Editing an antibody Fv against human CHERP

The target, from calcium homeostasis endoplasmic reticulum protein (CHERP): ETQLDMNEFDNLLQPIIDTCTKDAISAGKNWMFSNAKSPPHCELMAGHLRNRITADGAHFELRLHLIYLINDVLHHCQRKQARELLAALQKVVVPIYCTSFLAVEEDKQQKIARLLQLWEKNGYFDDSIIQQLQSPALGLG

The starting Fv: VH: EVQLVQSGAEVKKPGESLRISCKGSGYTFTSYYMHWVRQAPGQGLEWMGGINPSGGRTGYNQKFKGRVTISADKSISTAYLQWSSLKASDTAMYYCARDFWEGYEDYFDYWGQGTLVTVSS VL: AIQLTQSPSSLSASVGDRVTITCRASESVSYMHWYLQKPGQSPQLLIYDASDRATGVPDRFSGSGSGTDFTLKISRVEAEDVGVYYCQQYDDYPLTFGQGTKVEIK

Structure prediction before any mutation:
């Protein structure tokens, strides 16, 4: 019932992790929209991204590149009014962002922080979520 | 230094074919999309389409789909815009533009000098 | 397609004037850019992502806005600022430009 081909998902994520091209991100985003069939499907995809990004030992490039995928999905969710997929991503963005931000030094932190500025400007998240993202140590609790 | 050098001005008659070129230098050609932008005399800018030179994947503004072909030869770092049968309404300046990409940044950072195409009887 | 409407279509300014150009989108835009085409030249990037200046662009140029309403300002216009200014969206294909704003300097 709530089944996704996670091998297929991971096969699309790997080129994003490795080289992070425009085409790779688009393919991953398109797969996610094609599989956004119900709130549980959306939550499985969002949770999978959270698990990959927050895993112990995940390299910064893996984290950053998958956050770029999430950014593209958020943009298209807003354009397409895909409320269920947006809601699923809203539930996982705090651990994703904060873990990634706290894992690196200031120069790499600024790459991630530019995305937060964009997300705030575009209104993807409510004030409570934004406040947690702006204070990463508090966001992880 | 990054440069986009386009082929020279063309004067053609309706029905003739034409291919114009845009050669990129000073950067890794296959790492950046290339776009074509049209400017009819006295008018504004209009996006025609683009190509990923790495694999040759193209995207077109529907207005120009079937009217032009966009291609690239990565061995000589060159993108092309081609008509099989020109019309007088194809008279315009044609620019190539490099697409800067990083994560989510996506804008035209370098432009060619333009190729004027004049189609008249 | 996302339609972009610039205002005004043209303006004439004296050196030192403040110039304001607006760009209205037919739907919300996250990735709005501004280009300047000086007379006889190719377009050049001025502002990306609504408010970020491209390399080498003087700080008298500033951009702002979100959603459907975007603004480009020149705080003190100079003679070299003559040309046609275009907004451009990269949110959805086809990519589209505004119709342009011609700025003349007296």
């Amino acid at each position: 019932e709530t089944q996704l081909d996670m091998n297929e998902f991971d096969n699309l994520l790997q080129p994003i992790i490795d080289t992070c091209t425009k085409d790779a991100i688009s393919a991953g985003k398109n797969w996610m929209f094609s599989n956004a069939k119900s709130p549980p499907h959306c939550e499985l995809m969002a949770g999978h991204l959270r698990n990959r990004i927050t895993a112990d030992g995940a390299h910064f490039e893996l984290r950053l590149h998958l956050i770029y995928l999430i950014n593209d999905v958020l943009h298209h969710c807003q354009r397409k009014q895909a409320r269920e997929l947006l809601a699923a991503l809203q539930k996982v963005v705090v651990p994703i962002y904060c873990t990634s931000f706290l894992a690196v030094e200031e120069d790499k932190q600024q790459k991630i922080a530019r995305l937060l500025q964009l997300w705030e400007k575009n209104g993807y998240f409510d004030d409570s979520i934004i406040q947690q993202l702006q204070s990463p140590a508090l966001g992880l609790g | 230094e990054v440069q986009l050098v386009q082929s020279g001005a063309e004067v053609k008659k309706p029905g003739e074919s034409l291919r114009i070129s845009c050669k990129g230098s000073g950067y890794t050609f296959t790492s950046y999309y290339m776009h074509w932008v049209r400017q009819a005399p006295g008018q504004g800018l209009e996006w025609m389409g683009g190509i990923n030179p790495s694999g040759g994947r193209t995207g077109y503004n529907q207005k120009f789909k079937g009217r032009v072909t966009i291609s690239a030869d990565k061995s000589i770092s060159t993108a092309y815009l081609q008509w099989s049968s020109l019309k007088a309404s194809d008279t315009a300046m044609y620019y190539c533009a490099r697409d800067f990409w990083e994560g989510y940044e996506d804008y035209f950072d370098y432009w060619g000098q333009g190729t004027l195409v004049t189609v008249s009887s | 397609a996302i339609q972009l409407t610039q205002s005004p279509s043209s303006l004439s300014a004296s050196v030192g004037d403040r110039v304001t150009i607006t760009c209205r989108a037919s739907e919300s835009v996250s990735y709005m850019h501004w280009y300047l085409q000086k007379p006889g030249q190719s377009p050049q990037l001025l502002i990306y992502d609504a408010s970020d200046r491209a390399t080498g662009v003087p700080d008298r140029f500033s951009g702002s806005g979100s959603g459907t309403d975007f603004t480009l300002k020149i705080s003190r216009v100079e003679a070299e600022d003559v040309g046609v200014y275009y907004c451009q969206q990269y949110d959805d294909y086809p990519l589209t430009f505004g119709q342009g704003t011609k700025v003349e300097i007296k």

The site was mostly helical, with K22 and D23 facing VH, H75 and R79 facing VL, and a hydrophobic patch of Y68, L115 and L118 beside R114. Antibody residues are marked VH or VL and numbered sequentially along each chain; unmarked residues are the target's. All structures and binding effects here were computed, and none is an experimental finding.

The first design combined VH R57S and G59Y in CDR-H2. The arginine had formed a salt bridge with D23, while the glycine had no lasting contact. With these edits, predicted affinity held. The serine only grazed D23, but the tyrosine hydrogen-bonded to it, perhaps offsetting the lost bridge. The starting Fv remained the working design.

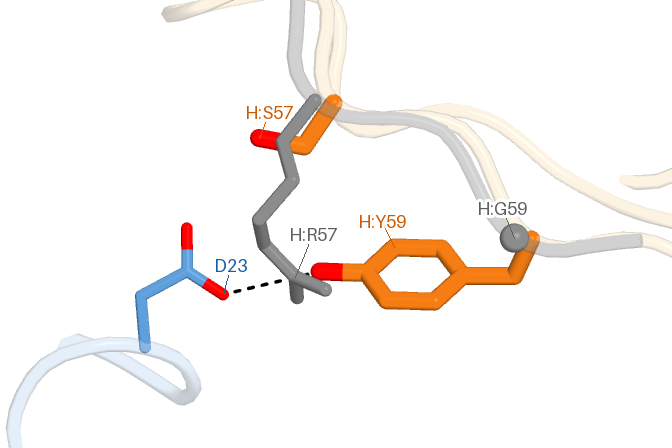
VH R57S and G59Y beside D23, with old side chains gray, new ones orange and target residues blue. Throughout, dashed lines are the polar contacts of just the one model drawn; the discussion ignores those that don't recur across predictions.

Next came VH G50Y, G59S and E102S. Neither glycine had engaged the target, and the CDR-H3 glutamate had only brushed K111. Compared with the working design, this was predicted to preserve affinity, and it was not kept. VH S102 skimmed Y68 and the other two made no steady contact, suggesting peripheral positions.

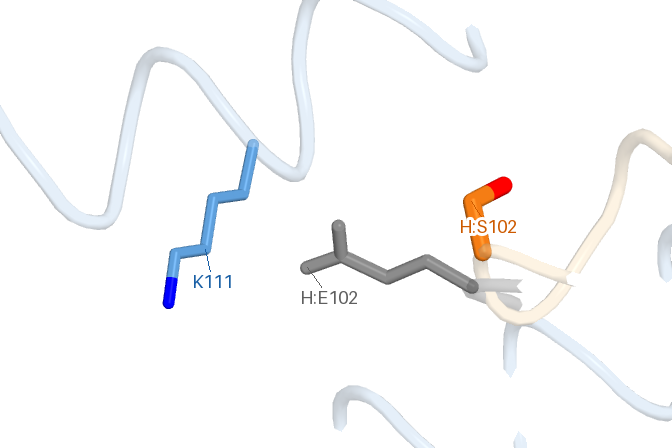
VH E102S, shown with K111.

VH Y104E replaced a CDR-H3 tyrosine that lay against Y68, L115 and L118 and hydrogen-bonded to R114. All told, this variant was modelled to bind far more weakly and was dropped. The glutamate formed a salt bridge with R114 and still touched L118, but lost Y68 and L115, while VL Y31 lost N71 and L118. An added charge pair apparently could not replace an aromatic ring covering hydrophobic surface.

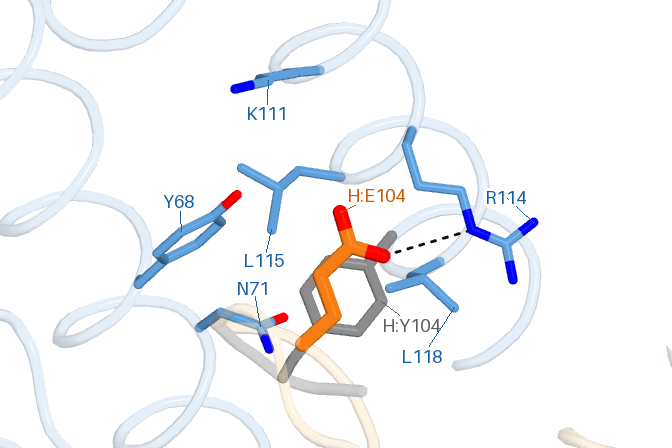
VH Y104E among Y68, R114, L115 and L118.

VL Y90W changed a CDR-L3 tyrosine that hydrogen-bonded to K22. Computed affinity stayed about level, so the working design stood. The tryptophan made no steady target contact, which suggests the bond was dispensable, perhaps because VH D99 and D106 already paired with that lysine.

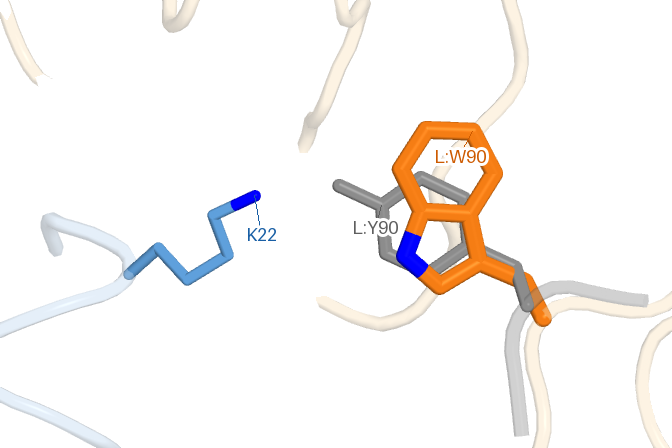
VL Y90W, shown with K22.

The next design paired VL Y90W with VL S30N, at a CDR-L1 serine that hydrogen-bonded to N122. Relative to the working design, the pair was predicted to enhance affinity, and both edits were carried forward. The asparagine hydrogen-bonded to H75, Q78 and Y124 and rested against H75 and N122. Since the tryptophan alone had been neutral and again made no lasting contact, the asparagine probably supplied the gain. Its amide reaches farther than a serine hydroxyl and can serve several polar partners at once.

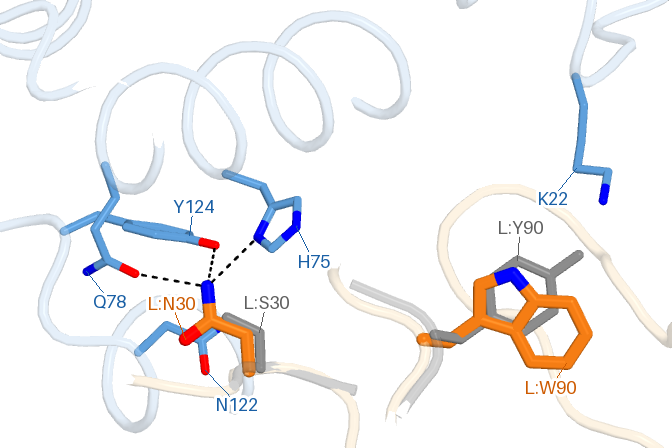
VL S30N and Y90W with K22, H75, Q78, N122 and Y124.

VL S28Q lengthened a CDR-L1 serine that had just grazed R79. Overall, the variant bound no differently in the model and was set aside. The glutamine hydrogen-bonded to Q78 and the N122 backbone, but these bonds may only have repaid the cost of ordering and desolvating a flexible side chain.

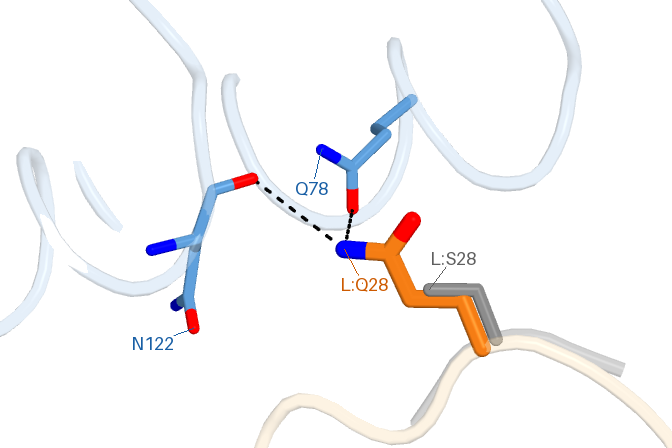
VL S28Q beside Q78 and N122.

VH D106E and VL S26T came together. The CDR-H3 aspartate had formed a salt bridge with K22, and the serine had no steady contact. As a result of the pair, predicted affinity rose slightly, making this the working design. The glutamate kept the bridge and also packed against K22, while the threonine stayed out of contact. Elsewhere, VH Y33 gained packing with D23 and VL D49 lost its bridge to R114. The longer acid may have fitted the lysine better, though neither edit was tested alone.

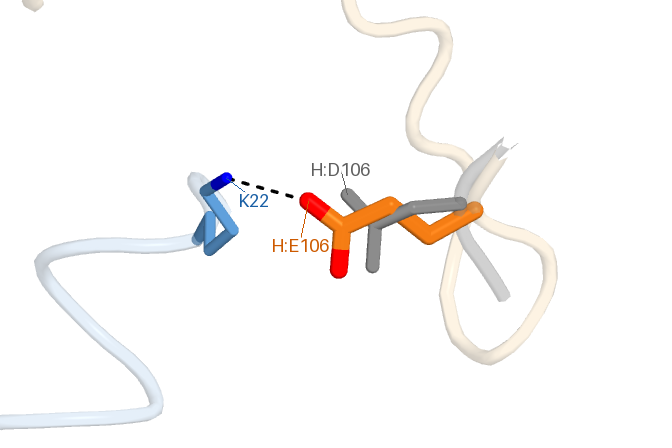
VH D106E beside K22.

Another design combined VH E102S with VL S28Q and D52N. The glutamate had no stable contact, the serine brushed R79, and the CDR-L2 aspartate bridged to R114. Against the working design, these edits were expected to preserve affinity and were not adopted. VL Q28 again bonded to Q78 and N122, VH S102 grazed Y68, and VL N52 let go of R114. Gains and losses may have cancelled, or all been small.

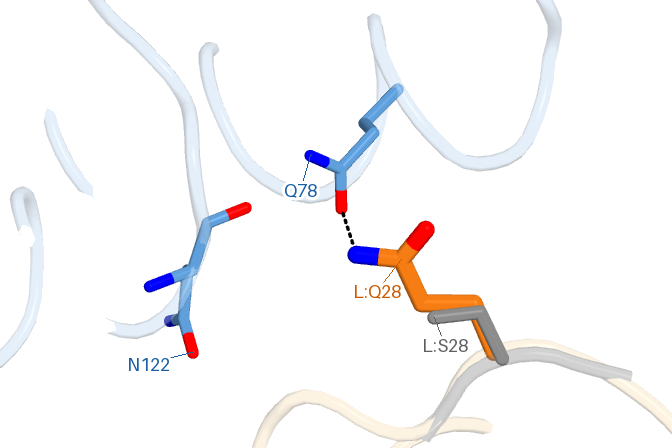
VL S28Q, shown with Q78 and N122.

VL S28Q was then joined by VH M34I and R57T. Of the old residues, only the arginine had a firm contact, its bridge to D23. On balance, the variant was predicted to bind no differently, and the working design stayed. The glutamine bonded to Q78, while neither new VH residue engaged the target, again suggesting that the D23 bridge was expendable.

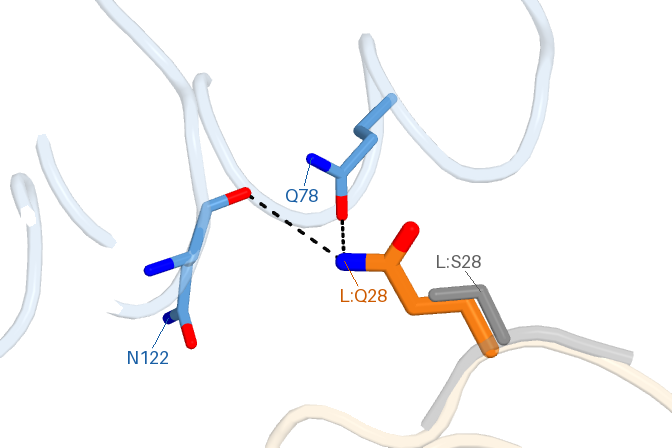
VL S28Q near Q78 and N122.

VL Y31N removed a CDR-L1 ring that sat against H75 and L118. Modelled affinity held, and the edit was not kept. The asparagine scarcely reached H75, and VL N30 lost its hold on that histidine. New contacts from VL D49 to R114 and K121, and from the VL S28 backbone to R79, may have compensated.

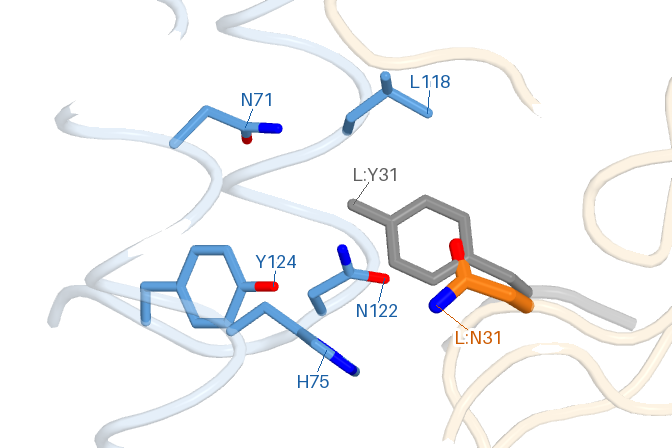
VL Y31N with N71, H75, L118, N122 and Y124.

VH R57S was next combined with VL R24S and S28Q. The VH arginine had bridged to D23, the VL arginine had no steady contact, and the serine grazed R79. Compared with the working design, the trio was predicted to enhance affinity slightly, and all three were carried forward. Neither new serine engaged the target, and the glutamine bonded to Q78 and the N122 backbone. Those same bonds had brought no gain earlier, so the contacts do not explain this result. Shedding two positive charges might suit such a basic site, but no edit can be singled out.

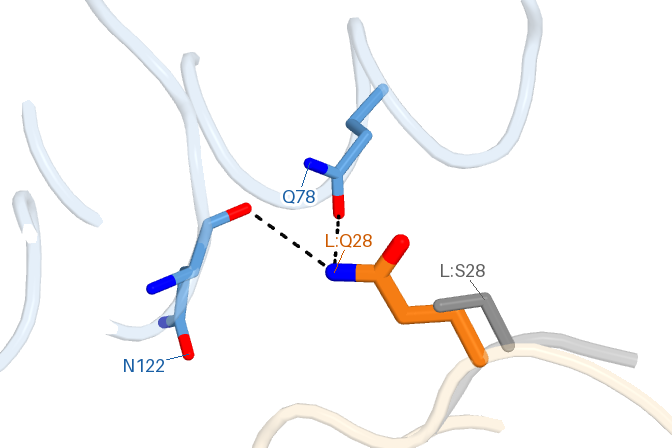
VL S28Q alongside Q78 and N122.

VH E102S and VL D52N were tried on this background, where the glutamate brushed K111 and the aspartate bridged to R114. Taken together, they left computed binding about the same and were passed over. The serine skimmed Y68, while VL N52 and VL Y48 both hydrogen-bonded to R114, plausibly standing in for the charge pair.

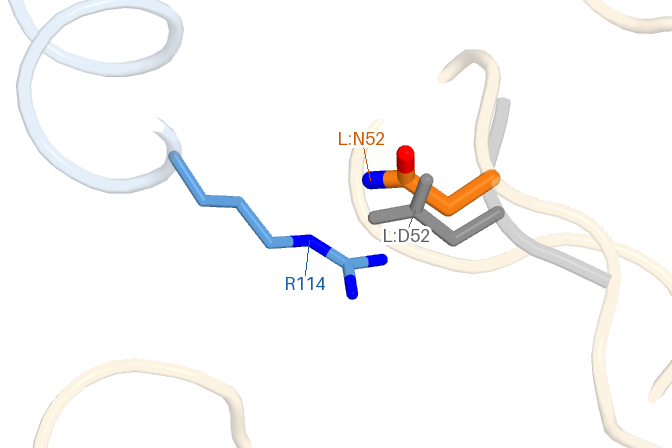
VL D52N beside R114.

VH D99Q neutralized one of two CDR-H3 acids bridging to K22. Predicted affinity held, leaving the working design unchanged. The glutamine made only glancing contact, and VH Y33 and E106 lost their packing against K22. The remaining salt bridge from VH E106 may have been enough.

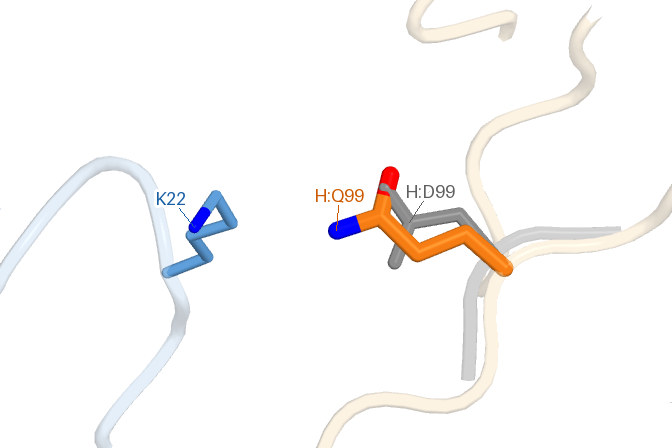
VH D99Q beside K22.

VL Y31S and D52W replaced the tyrosine that touched N71, H75 and L118 and the aspartate paired with R114. Relative to the working design, they were predicted to preserve affinity and were not retained. The serine made no lasting contact, but the tryptophan lay against R114 and Q117, and VH E102 picked up Y68 and K111. These additions may have balanced the losses.

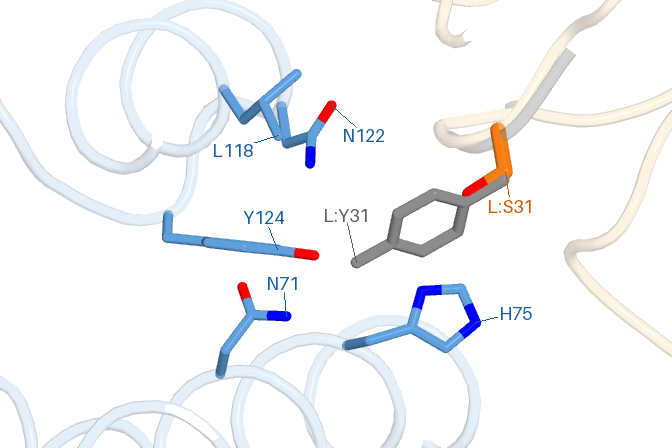
VL Y31S with N71, H75, L118, N122 and Y124.

The best design overall carried VH R57S and D106E with VL R24S, S26T, S28Q, S30N and Y90W. It was predicted to bind far more strongly than the starting Fv, with a confidently modelled interface.

Its sequence: VH: EVQLVQSGAEVKKPGESLRISCKGSGYTFTSYYMHWVRQAPGQGLEWMGGINPSGGSTGYNQKFKGRVTISADKSISTAYLQWSSLKASDTAMYYCARDFWEGYEEYFDYWGQGTLVTVSS VL: AIQLTQSPSSLSASVGDRVTITCSATEQVNYMHWYLQKPGQSPQLLIYDASDRATGVPDRFSGSGSGTDFTLKISRVEAEDVGVYYCQQWDDYPLTFGQGTKVEIK

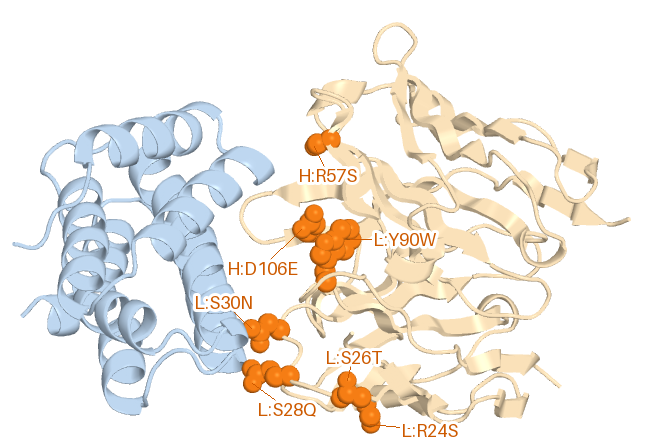
The final complex, with the target pale blue, the Fv pale orange and side chains changed from the start as orange spheres.

For this target, the predictions favored an aromatic side chain at VH 104 over Y68, L115 and L118, and an asparagine at VL 30 bonding to H75, Q78 and Y124. Around these, the best design held K22 with VH Y33, W101, D99 and E106, and met R114 and R79 with acids including VH E105, VL E27 and VL D92, though most of those residues were never varied. Glutamate at VH 106, glutamine at VL 28 and the removal of two arginines had weaker support, appearing in slight gains only alongside other edits.

VH 57 and 99 and VL 31, 52 and 90 tolerated losing contacts, and extra hydrogen bonds did not reliably raise predicted affinity. The clearest thing to avoid was trading the VH Y104 ring for an acid, even with R114 close enough to form a salt bridge.